Side-chain swaps in an antibody Fv directed against toxin YoeB

YoeB is the ribonuclease toxin of a bacterial toxin–antitoxin pair. The site addressed here spanned its N-terminal strand, the helices that follow, and strands near its C-terminus.

Target sequence: MQPKFSDHAWEDYLYWHETDRKQVKRINALIEDIRRHPFEGIGKPEPLKHQLSGFWSRRIDDRHRLVYAVDGDDILIAQCRDHY

Starting Fv: VH: QVQLVESGGGVVRPGRSLRLSCAASGFTFSDYRMNWVRQAPGKGLEWVAYISARYRLTYYRDSVKGRFTISRDDSKNTLYLQMNSLRTEDTAVYYCARRDIGSFTNGKWKGPKDVWGLGTTVTVSS VL: DIVMTQSPLSLSVTPGEPASISCRSSQSLLLSFDLNFLDWYLQKPGHSPQLLIYLASNRASGVPDRFSGSGSGTEYTLKISRVEAEDVGVYYCMQMYDSTITFGQGTKLEIK

Here is the predicted structure of the unmutated complex.
């Protein structure tokens, strides 16, 4: 599975690269875990509803979420900062 | 139609300043990171500077750091490059460029589409 | 800055024949999860550059399937399976690995 970042998600990822490398490591670990088992594992995976139906979240920390979907062989990353 | 138009180029002496502008139209400018890329006569492409969309993070190639300042005014859909202490090696065509990463619509990913202006010429001589 | 080195710097190709351009980076462009931040651009004579390949191997919208990218880490290749007259121009690899961006020197492709 290959991660594909939206422009929003990539901006979040670069933000963490410049401000908190621990968050980058956490996000990378979550993405690796999604590649192995997309809908279970670390970060308390849960499906999202309403406007975000088809997306899932995993916890980066108490405030921040990784929001993603799986489309064939791709992991679609919608955001990785703040709460949805 | 998505468009980028550069202006502000000219002929100047070393040590002087110029300010380049890039007018954007046809898209929501505030959503996109923006770049300046230059090309000296008969030479290859050289990235100059980058400004992020939401976080106002700025990045510069080493040879311009401290002399050039990239900025944006989202209310005017305009990207800027303030070039101070110009040198002869800064002589080039300067392009404004938008390089998307990707977007989603209903969980479907859409790959990047790049947009370039036609460039504005800066000549630093004598 | 990450240095990008292209080879060859010039090549002359008979129409219908394949072409191959190499790009080497001074450090790995590979992020975790097999993501390589390496793009390929074409600048046709008299035109602004245009994106061909992103993330090492993905074709940009509207790019013919005769163009393909491959590689990982520090070594990358752009291939054209059958060169056509409209493929003339200068090809650049570009890295976006860190916050900085660097281009290779360019490879001029000509038709003989």
């Amino acid at each position: 599975m290959q991660p594909k970042f939206s422009d929003h998600a990539w901006e979040d990822y670069l933000y963490w690269h410049e401000t908190d490398r621990k968050q980058v490591k956490r996000i990378n670990a979550l993405i690796e875990d999604i590649r192995r088992h997309p809908f279970e594992g670390i970060g308390k995976p849960e499906p999202l509803k309403h406007q975000l139906s088809g997306f899932w979240s995993r916890r980066i920390d108490d405030r921040h979420r990784l929001v993603y979907a799986v489309d064939g062989d791709d992991i679609l990353i919608a955001q990785c900062r703040d709460h949805y | 139609q998505v468009q980028l138009v550069e202006s502000g180029g000219g002929v100047v002496r070393p040590g002087r300043s110029l300010r380049l502008s890039c007018a954007a139209s046809g898209f929501t400018f505030s959503d996109y990171r923006m770049n300046w890329v230059r090309q000296a006569p008969g030479k290859g492409l050289e990235w100059v500077a980058y400004i992020s969309a939401r976080y106002r993070l700025t990045y510069y190639r080493d040879s311009v750091k401290g002399r050039f300042t990239i900025s944006r005014d989202d209310s005017k859909n305009t990207l800027y490059l303030q070039m101070n202490s110009l040198r002869t090696e800064d002589t080039a065509v300067y392009y404004c460029a938008r390089r998307d990463i990707g977007s989603f619509t209903n969980g479907k990913w859409k790959g990047p589409k790049d947009v370039w202006g036609l460039g504005t010429t800066v000549t630093v001589s004598s | 800055d990450i240095v990008m080195t292209q080879s060859p710097l010039s090549l002359s190709v008979t129409p219908g024949e394949p072409a191959s351009i190499s790009c080497r980076s001074s450090q790995s462009l590979l992020l975790s999860f097999d993501l390589n931040f390496l793009d390929w651009y074409l600048q046709k004579p008299g035109h602004s550059p245009q994106l061909l390949i992103y993330l090492a191997s993905n074709r940009a919208s509207g790019v013919p399937d005769r163009f393909s990218g491959s590689g990982s880490g520090t070594e990358y290749t752009l291939k054209i399976s059958r060169v056509e007259a409209e493929d003339v121009g200068v090809y650049y690899c570009m890295q976006m690995y860190d916050s900085t961006i660097t281009f290779g020197q360019g490879t001029k492709l000509e038709i003989k």

All structures and effects on binding were computed rather than measured, and may be mistaken. Antibody residues carry the prefix VH or VL and are numbered sequentially along each chain; unprefixed residues belong to YoeB. Each variant was built on the best design so far, called the current lead, which at first was the starting Fv.

1. The VH Asp100Arg + VH Phe104Glu change was predicted to hurt binding severely. In CDR-H3, VH Asp100 had lain near the like-charged Asp7, while VH Phe104 had rested against Ser6, Leu76, Ile77 and Ala78. The variant could not be placed reliably on YoeB. A carboxylate on that largely nonpolar patch plausibly cost more than relieving the repulsion could repay.

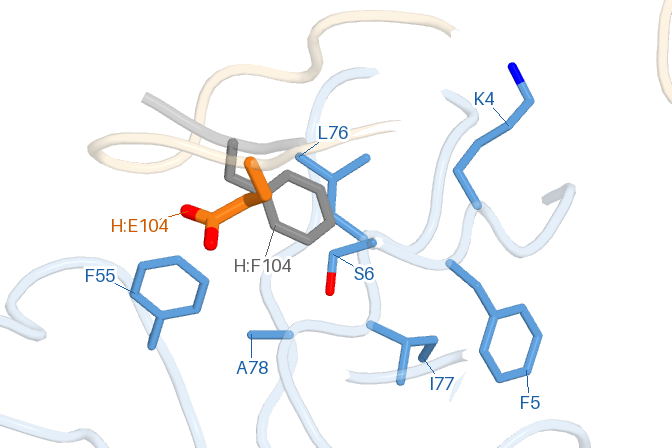
VH Phe104Glu beside Leu76, Ile77 and Ala78, with the old side chain gray, the new one orange and target residues blue. Dashes in these pictures mark polar contacts in a single prediction; some don't hold up in repeat predictions, and the text doesn't count them.

2. For VL Leu31Phe + VL Asp34Thr, the predicted direction of binding was downward. In CDR-L1, VL Leu31 had only grazed Trp10 and Tyr13, and VL Asp34 had formed a salt bridge with Arg35. No dependable structure emerged, so crowding by the larger ring and loss of the charge pair remained conjectures.

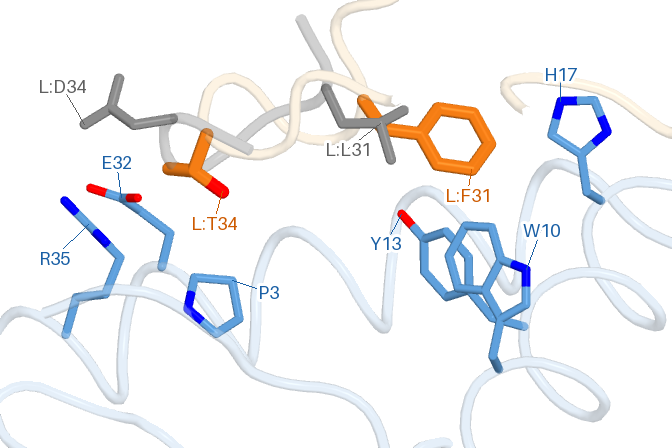
VL Leu31Phe + VL Asp34Thr, shown with Trp10, Tyr13 and Arg35.

3. Were VH Leu57Pro + VL Phe33Pro adopted, YoeB would be expected to be held about equally tightly. VL Phe33 had touched Pro3, Phe5, Asn28, Ile31, Glu32 and Arg35; proline retained Asn28, Glu32 and Arg35 but lost a backbone hydrogen bond to the last. VH Pro57 gave up marginal CDR-H2 contacts with Tyr15 and Glu18. New CDR-L2 contacts with Gln2 and Lys4 may have compensated, and the current lead stood.

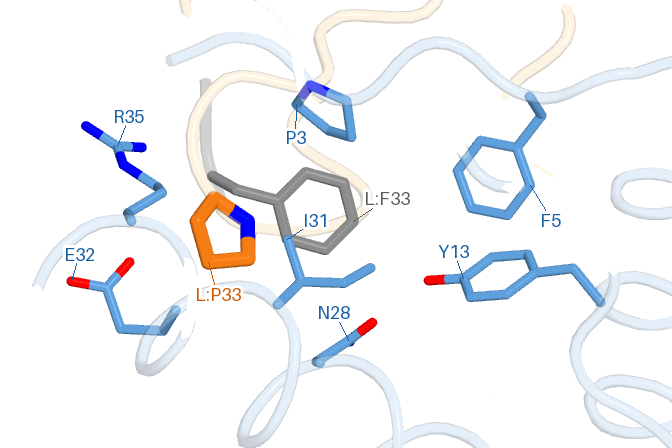
VL Phe33Pro, shown with Phe5, Asn28, Ile31 and Arg35.

4. Relative to the current lead, VH Ile101Val + VH Phe104Ser made the modelled interaction far weaker. VH Ile101 had lain against Phe5, Ser6, Asp7 and Trp10, and VH Phe104 against the strand bearing Leu76. The variant's binding geometry was uncertain, but both swaps removed nonpolar bulk from CDR-H3, probably leaving these surfaces poorly covered.

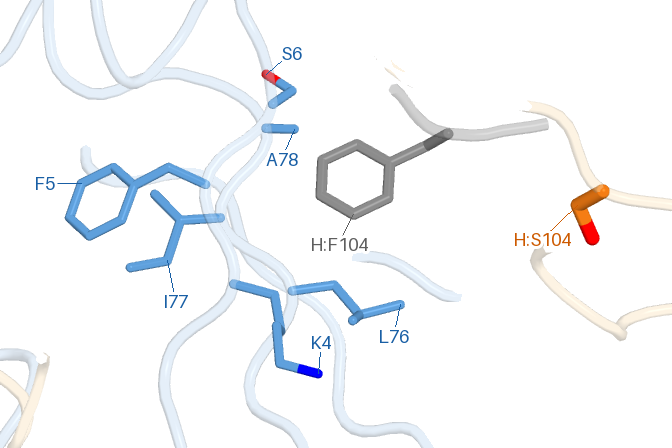
VH Phe104Ser near Leu76, Ile77 and Ala78, with the variant superimposed on the earlier design's pose.

5. With VH Ile101Asn + VH Gly102Glu, the Fv was predicted to rank below the current lead. Backbone hydrogen bonds to Asp7 survived, and VH Glu102 gained a salt bridge with Lys4. However, VH Asn101 lacked the isoleucine's contacts with Phe5 and Trp10, and VH Phe104 shifted from Ser6, Leu76 and Ile77 towards Phe55. Added charge pairing apparently did not replace the lost packing.

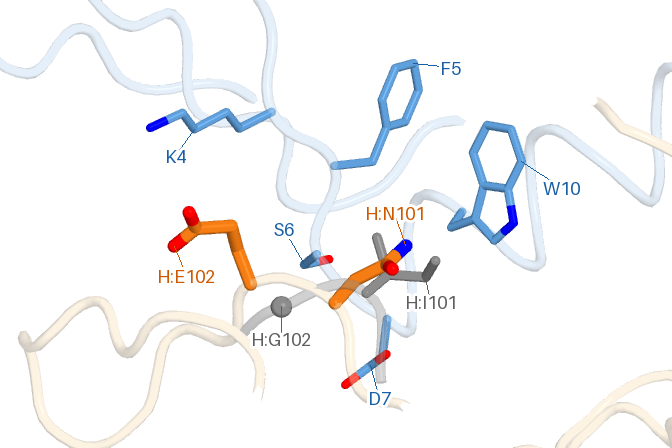
VH Ile101Asn + VH Gly102Glu, shown with Lys4, Phe5, Asp7 and Trp10.

6. The VH Trp109Leu change was computed to hurt binding greatly. This CDR-H3 tryptophan had lain against Lys4 and Leu76, and no reliable complex was obtained without it. As the swap was made alone, the loss belonged to this position. Leucine, although hydrophobic, presumably lacked the breadth to span both target strands.

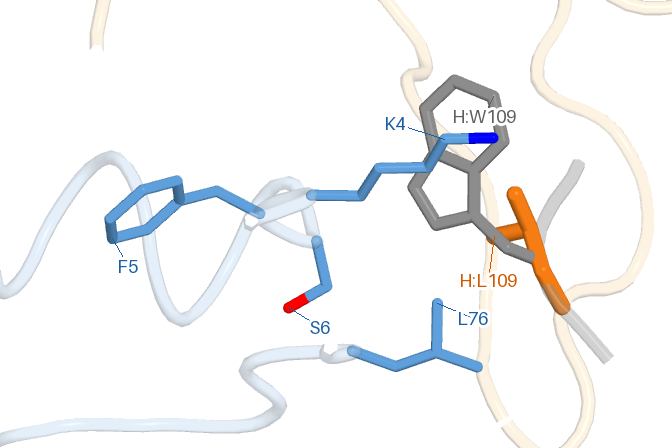
VH Trp109Leu beside Lys4 and Leu76.

7. For VH Trp109Leu + VL Asp34Trp, predicted binding moved sharply downward. The pair removed both the indole over Lys4 and Leu76 and the salt bridge to Arg35, leaving no trustworthy pose. Because the VH swap had been very damaging alone, little could be inferred about the VL tryptophan.

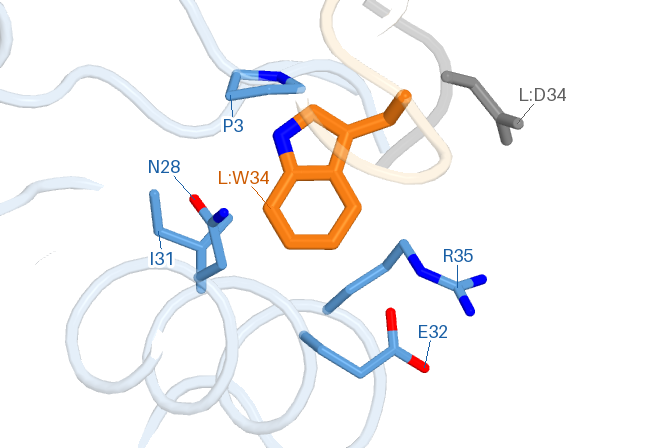
VL Asp34Trp, shown with Pro3, Glu32 and Arg35.

8. On adopting VL Phe33Ile + VL Asn36Phe, the Fv was expected to hold YoeB more tightly, and this variant became the current lead. VL Ile33 kept Phe5, Asn28, Ile31 and the backbone hydrogen bond to Arg35, while shedding the ring's packing against Pro3, Glu32 and Arg35. Neither residue at VL position 36 touched YoeB consistently. Elsewhere, gains included a hydrogen bond from VH Tyr59 to Glu18. A compact branched side chain may have fitted better between strand and helix, although an indirect effect of VL Phe36 on CDR-L1 was also possible.

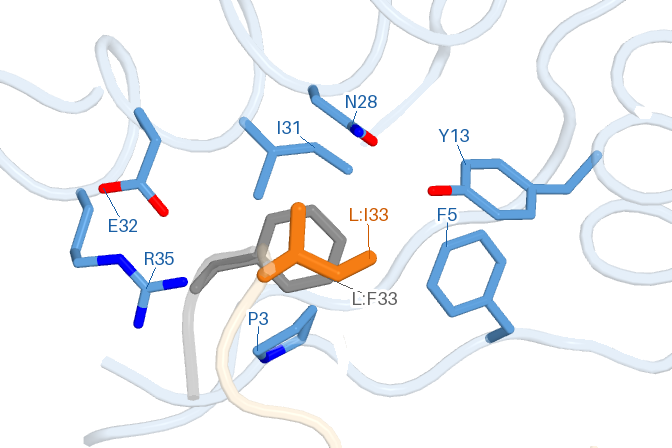
VL Phe33Ile beside Phe5, Asn28, Ile31 and Arg35.

9. Relative to the current lead, VH Leu57Trp + VL Ile33Phe made the predicted interaction weaker. VH Trp57 reached Tyr15 and Thr19 as well as the leucine's partner, Glu18. The restored VL Phe33, however, lay against Glu32 and Arg35, away from Phe5, Asn28 and Ile31. Vacating that patch may have outweighed the tryptophan's wider reach, though the swaps were not separated.

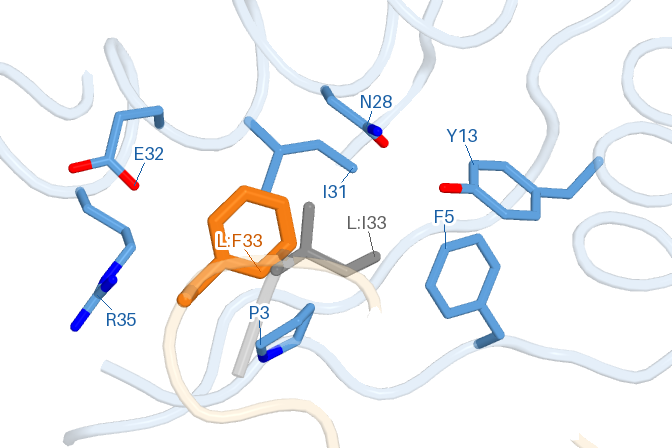
VL Ile33Phe, shown with Phe5, Ile31, Glu32 and Arg35.

10. With VH Gly102Tyr + VL Phe37Tyr, the Fv ranked far below the current lead in predicted binding. VH Gly102 had hydrogen-bonded to Asp7, backbone to backbone, and VL Phe37 had rested against Trp10. The new contacts could not be established. A ring may have obstructed the close backbone approach, or the added VL hydroxyl may have been poorly accommodated.

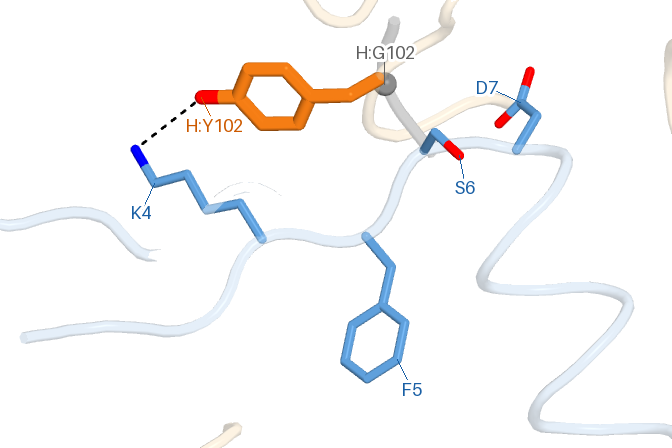
VH Gly102Tyr alongside Lys4, Phe5, Ser6 and Asp7.

11. The VH Gly102Trp + VH Gly107Asn change was predicted to hurt binding badly. The first glycine had bonded to Asp7, whereas the second had merely brushed Leu76. No convincing pose was found. Glycine permits tight approaches and unusual backbone angles, so either replacement could have distorted CDR-H3.

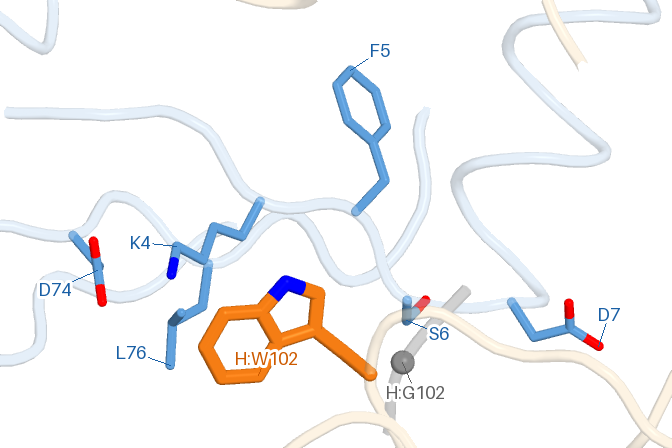
VH Gly102Trp, shown with Lys4, Ser6, Asp7 and Leu76.

12. For VL Asp34Val + VL Asp98Leu, the computed direction of binding was upward, and both swaps were carried forward. VL Val34 packed against Arg35 in place of the salt bridge. In CDR-L3, where VL Asp98 had lacked a steady partner, leucine met Trp10, Leu14 and His17. Covering this largely hydrophobic helix face offered a plausible explanation, as did removing two negative charges opposite an acid-rich site. Neither swap could be credited alone.

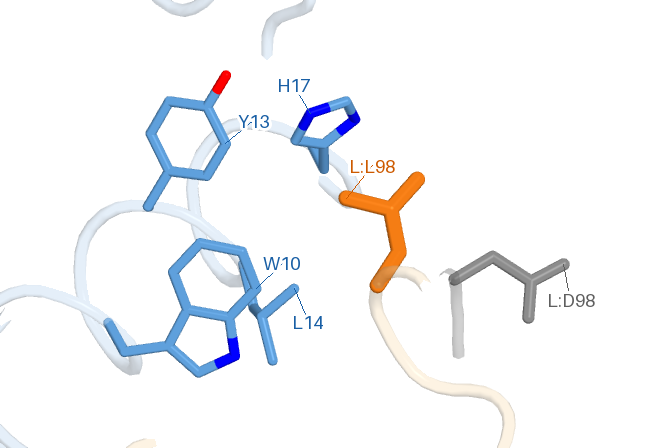
VL Asp98Leu beside Trp10, Tyr13, Leu14 and His17.

13. Were VH Trp109Phe adopted, the predicted grip on YoeB would be about the same. Phenylalanine kept the contact with Lys4 but lost those the tryptophan made with Phe5 and Leu76. Set against the earlier leucine result, this suggested that a flat aromatic face against Lys4 mattered more than spanning both strands. The current lead retained tryptophan.

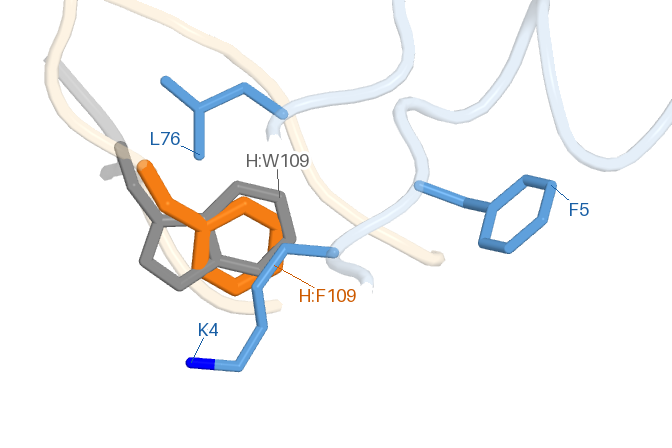
VH Trp109Phe beside Lys4, Phe5 and Leu76.

14. Relative to the current lead, VH Ser52Lys + VL Ile33Lys made the computed interaction much weaker. In CDR-H2, VH Lys52 exchanged a faint contact with Glu11 for a salt bridge with Glu18. VL Lys33 left the isoleucine's place among Phe5, Tyr13, Asn28 and Ile31 and lay near the like-charged Arg36, while VH Tyr55 lost its hold on Asp12. These losses and the repulsion probably overwhelmed the new ion pair.

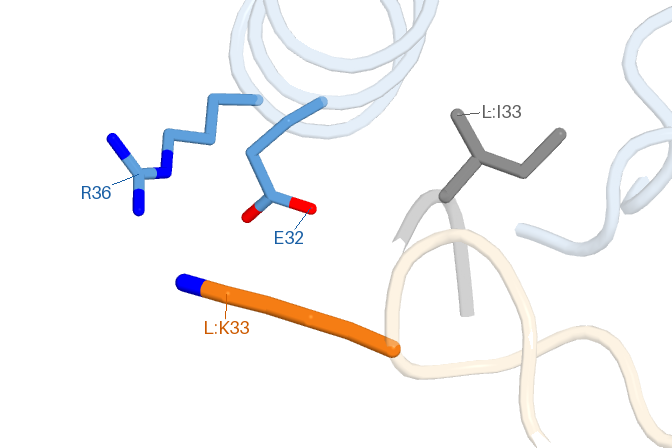
VL Ile33Lys near Glu32 and Arg36, with the old binder superimposed on the new pose.

15. With VH Tyr55Ala + VH Lys108Asn, the Fv was expected to fall below the current lead as a binder. VH Tyr55 in CDR-H2 had nestled among Glu11, Asp12, Tyr15 and Arg81, hydrogen-bonding to Asp12, and VH Lys108 in CDR-H3 had formed a salt bridge with Asp71. Neither shorter replacement kept a steady contact, so either loss could have contributed.

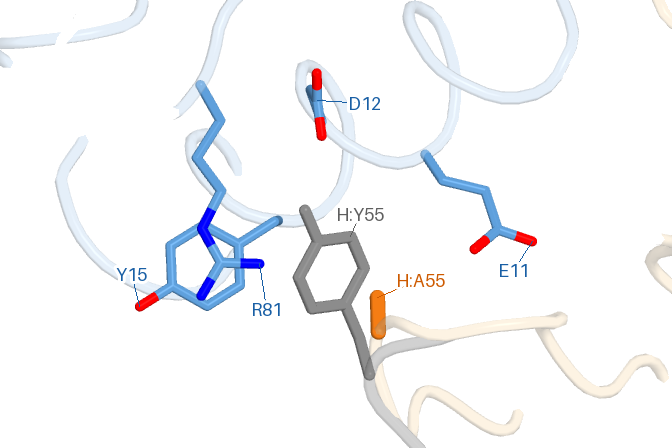
VH Tyr55Ala, shown with Glu11, Asp12, Tyr15 and Arg81.

16. The VL Asn58Ile change was predicted to help binding and entered the current lead. This CDR-L2 asparagine had only skimmed Gln2 and Lys4, and isoleucine scarcely reached Lys4, so direct contacts did not explain the gain. A new backbone hydrogen bond between VL Val34 and Gln2 hinted at a small rearrangement around the target's N-terminus.

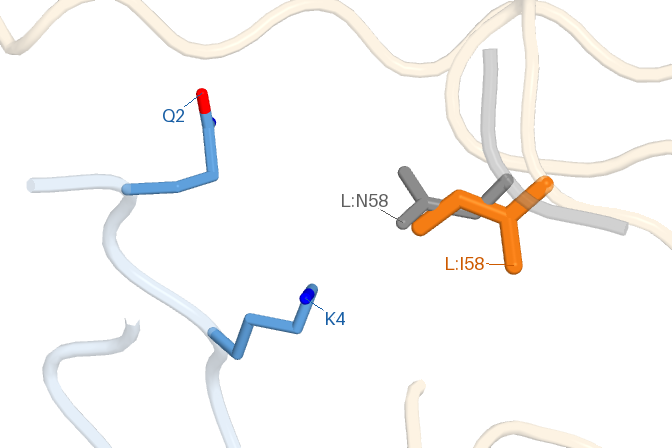
VL Asn58Ile near Gln2 and Lys4.

17. For VH Phe104Tyr + VL Leu55Ile, modelled binding turned steeply downward. VH Tyr104 kept Ser6, Leu76, Ile77 and Ala78 and hydrogen-bonded to the Ile77 backbone, but lost Phe55. In CDR-L2, VL Ile55 gave up packing against Lys4 and only brushed Gln2. VH Trp109 also parted from Phe5, and VL Leu35 from Trp10. The hydroxyl or the altered branching may have disturbed a close fit, though the contacts only partly accounted for so large a fall.

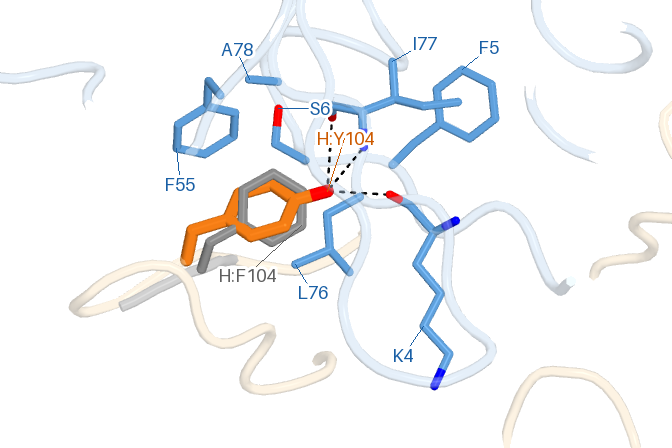
VH Phe104Tyr beside Phe55, Leu76, Ile77 and Ala78.

18. Were VH Phe104Met + VH Trp109Asp adopted, YoeB would be held far more weakly, according to the prediction. The two rings had together covered Lys4 to Ser6, Phe55, and Leu76 to Ala78, and without them the complex could not be modelled with confidence. A flexible thioether and a short acid were presumably poor substitutes on this surface, even with Lys4 available for charge pairing.

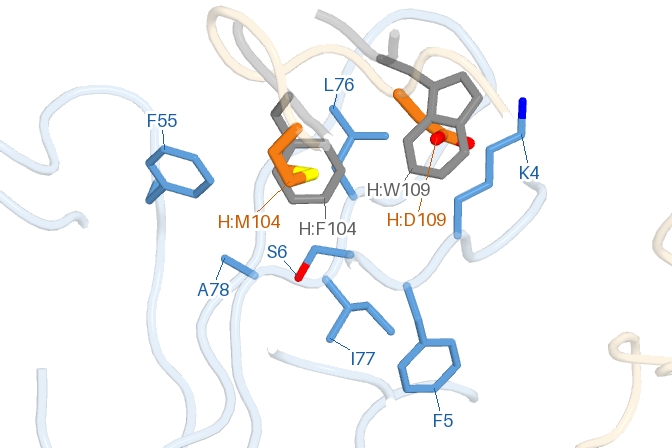
VH Phe104Met + VH Trp109Asp, shown with Lys4, Phe5, Phe55 and Leu76.

The best design overall was variant 16, which had a confidently modelled interface and far better predicted binding than the starting Fv. It carried VL Phe33Ile + VL Asp34Val + VL Asn36Phe + VL Asn58Ile + VL Asp98Leu, with VH unchanged.

Final Fv: VH: QVQLVESGGGVVRPGRSLRLSCAASGFTFSDYRMNWVRQAPGKGLEWVAYISARYRLTYYRDSVKGRFTISRDDSKNTLYLQMNSLRTEDTAVYYCARRDIGSFTNGKWKGPKDVWGLGTTVTVSS VL: DIVMTQSPLSLSVTPGEPASISCRSSQSLLLSIVLFFLDWYLQKPGHSPQLLIYLASIRASGVPDRFSGSGSGTEYTLKISRVEAEDVGVYYCMQMYLSTITFGQGTKLEIK

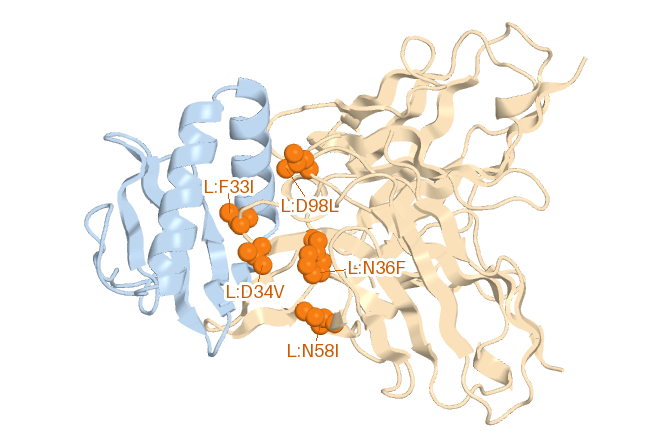
The whole final complex, with YoeB pale blue, the Fv pale orange and the side chains that differ from the start as orange spheres.

Taken together, the predictions favored a hydrophobic CDR-H3 laid across the strands of YoeB: phenylalanine at VH 104 against Phe55 and Leu76 to Ala78, an aromatic ring at VH 109 against Lys4, isoleucine at VH 101 against Phe5 and Trp10, and glycine at VH 102 beside Asp7. VH Tyr55 and VH Lys108 supplied polar partners for Asp12 and Asp71. In VL, they favored aliphatic residues, with isoleucine at 33 against Phe5 and Ile31, valine at 34 against Arg35, and leucine at 98 against Leu14 and His17. VL Ile58 was also favored despite little direct contact, whereas the role of VL Phe36 remained unresolved.

The predictions disfavored variants with polar groups at VH 101, VH 104 or VL 33, large side chains at VH 102, or no aromatic ring at VH 109, although most of this evidence came from paired swaps. An added salt bridge or hydrogen bond did not rescue variants that disturbed the hydrophobic packing at these positions.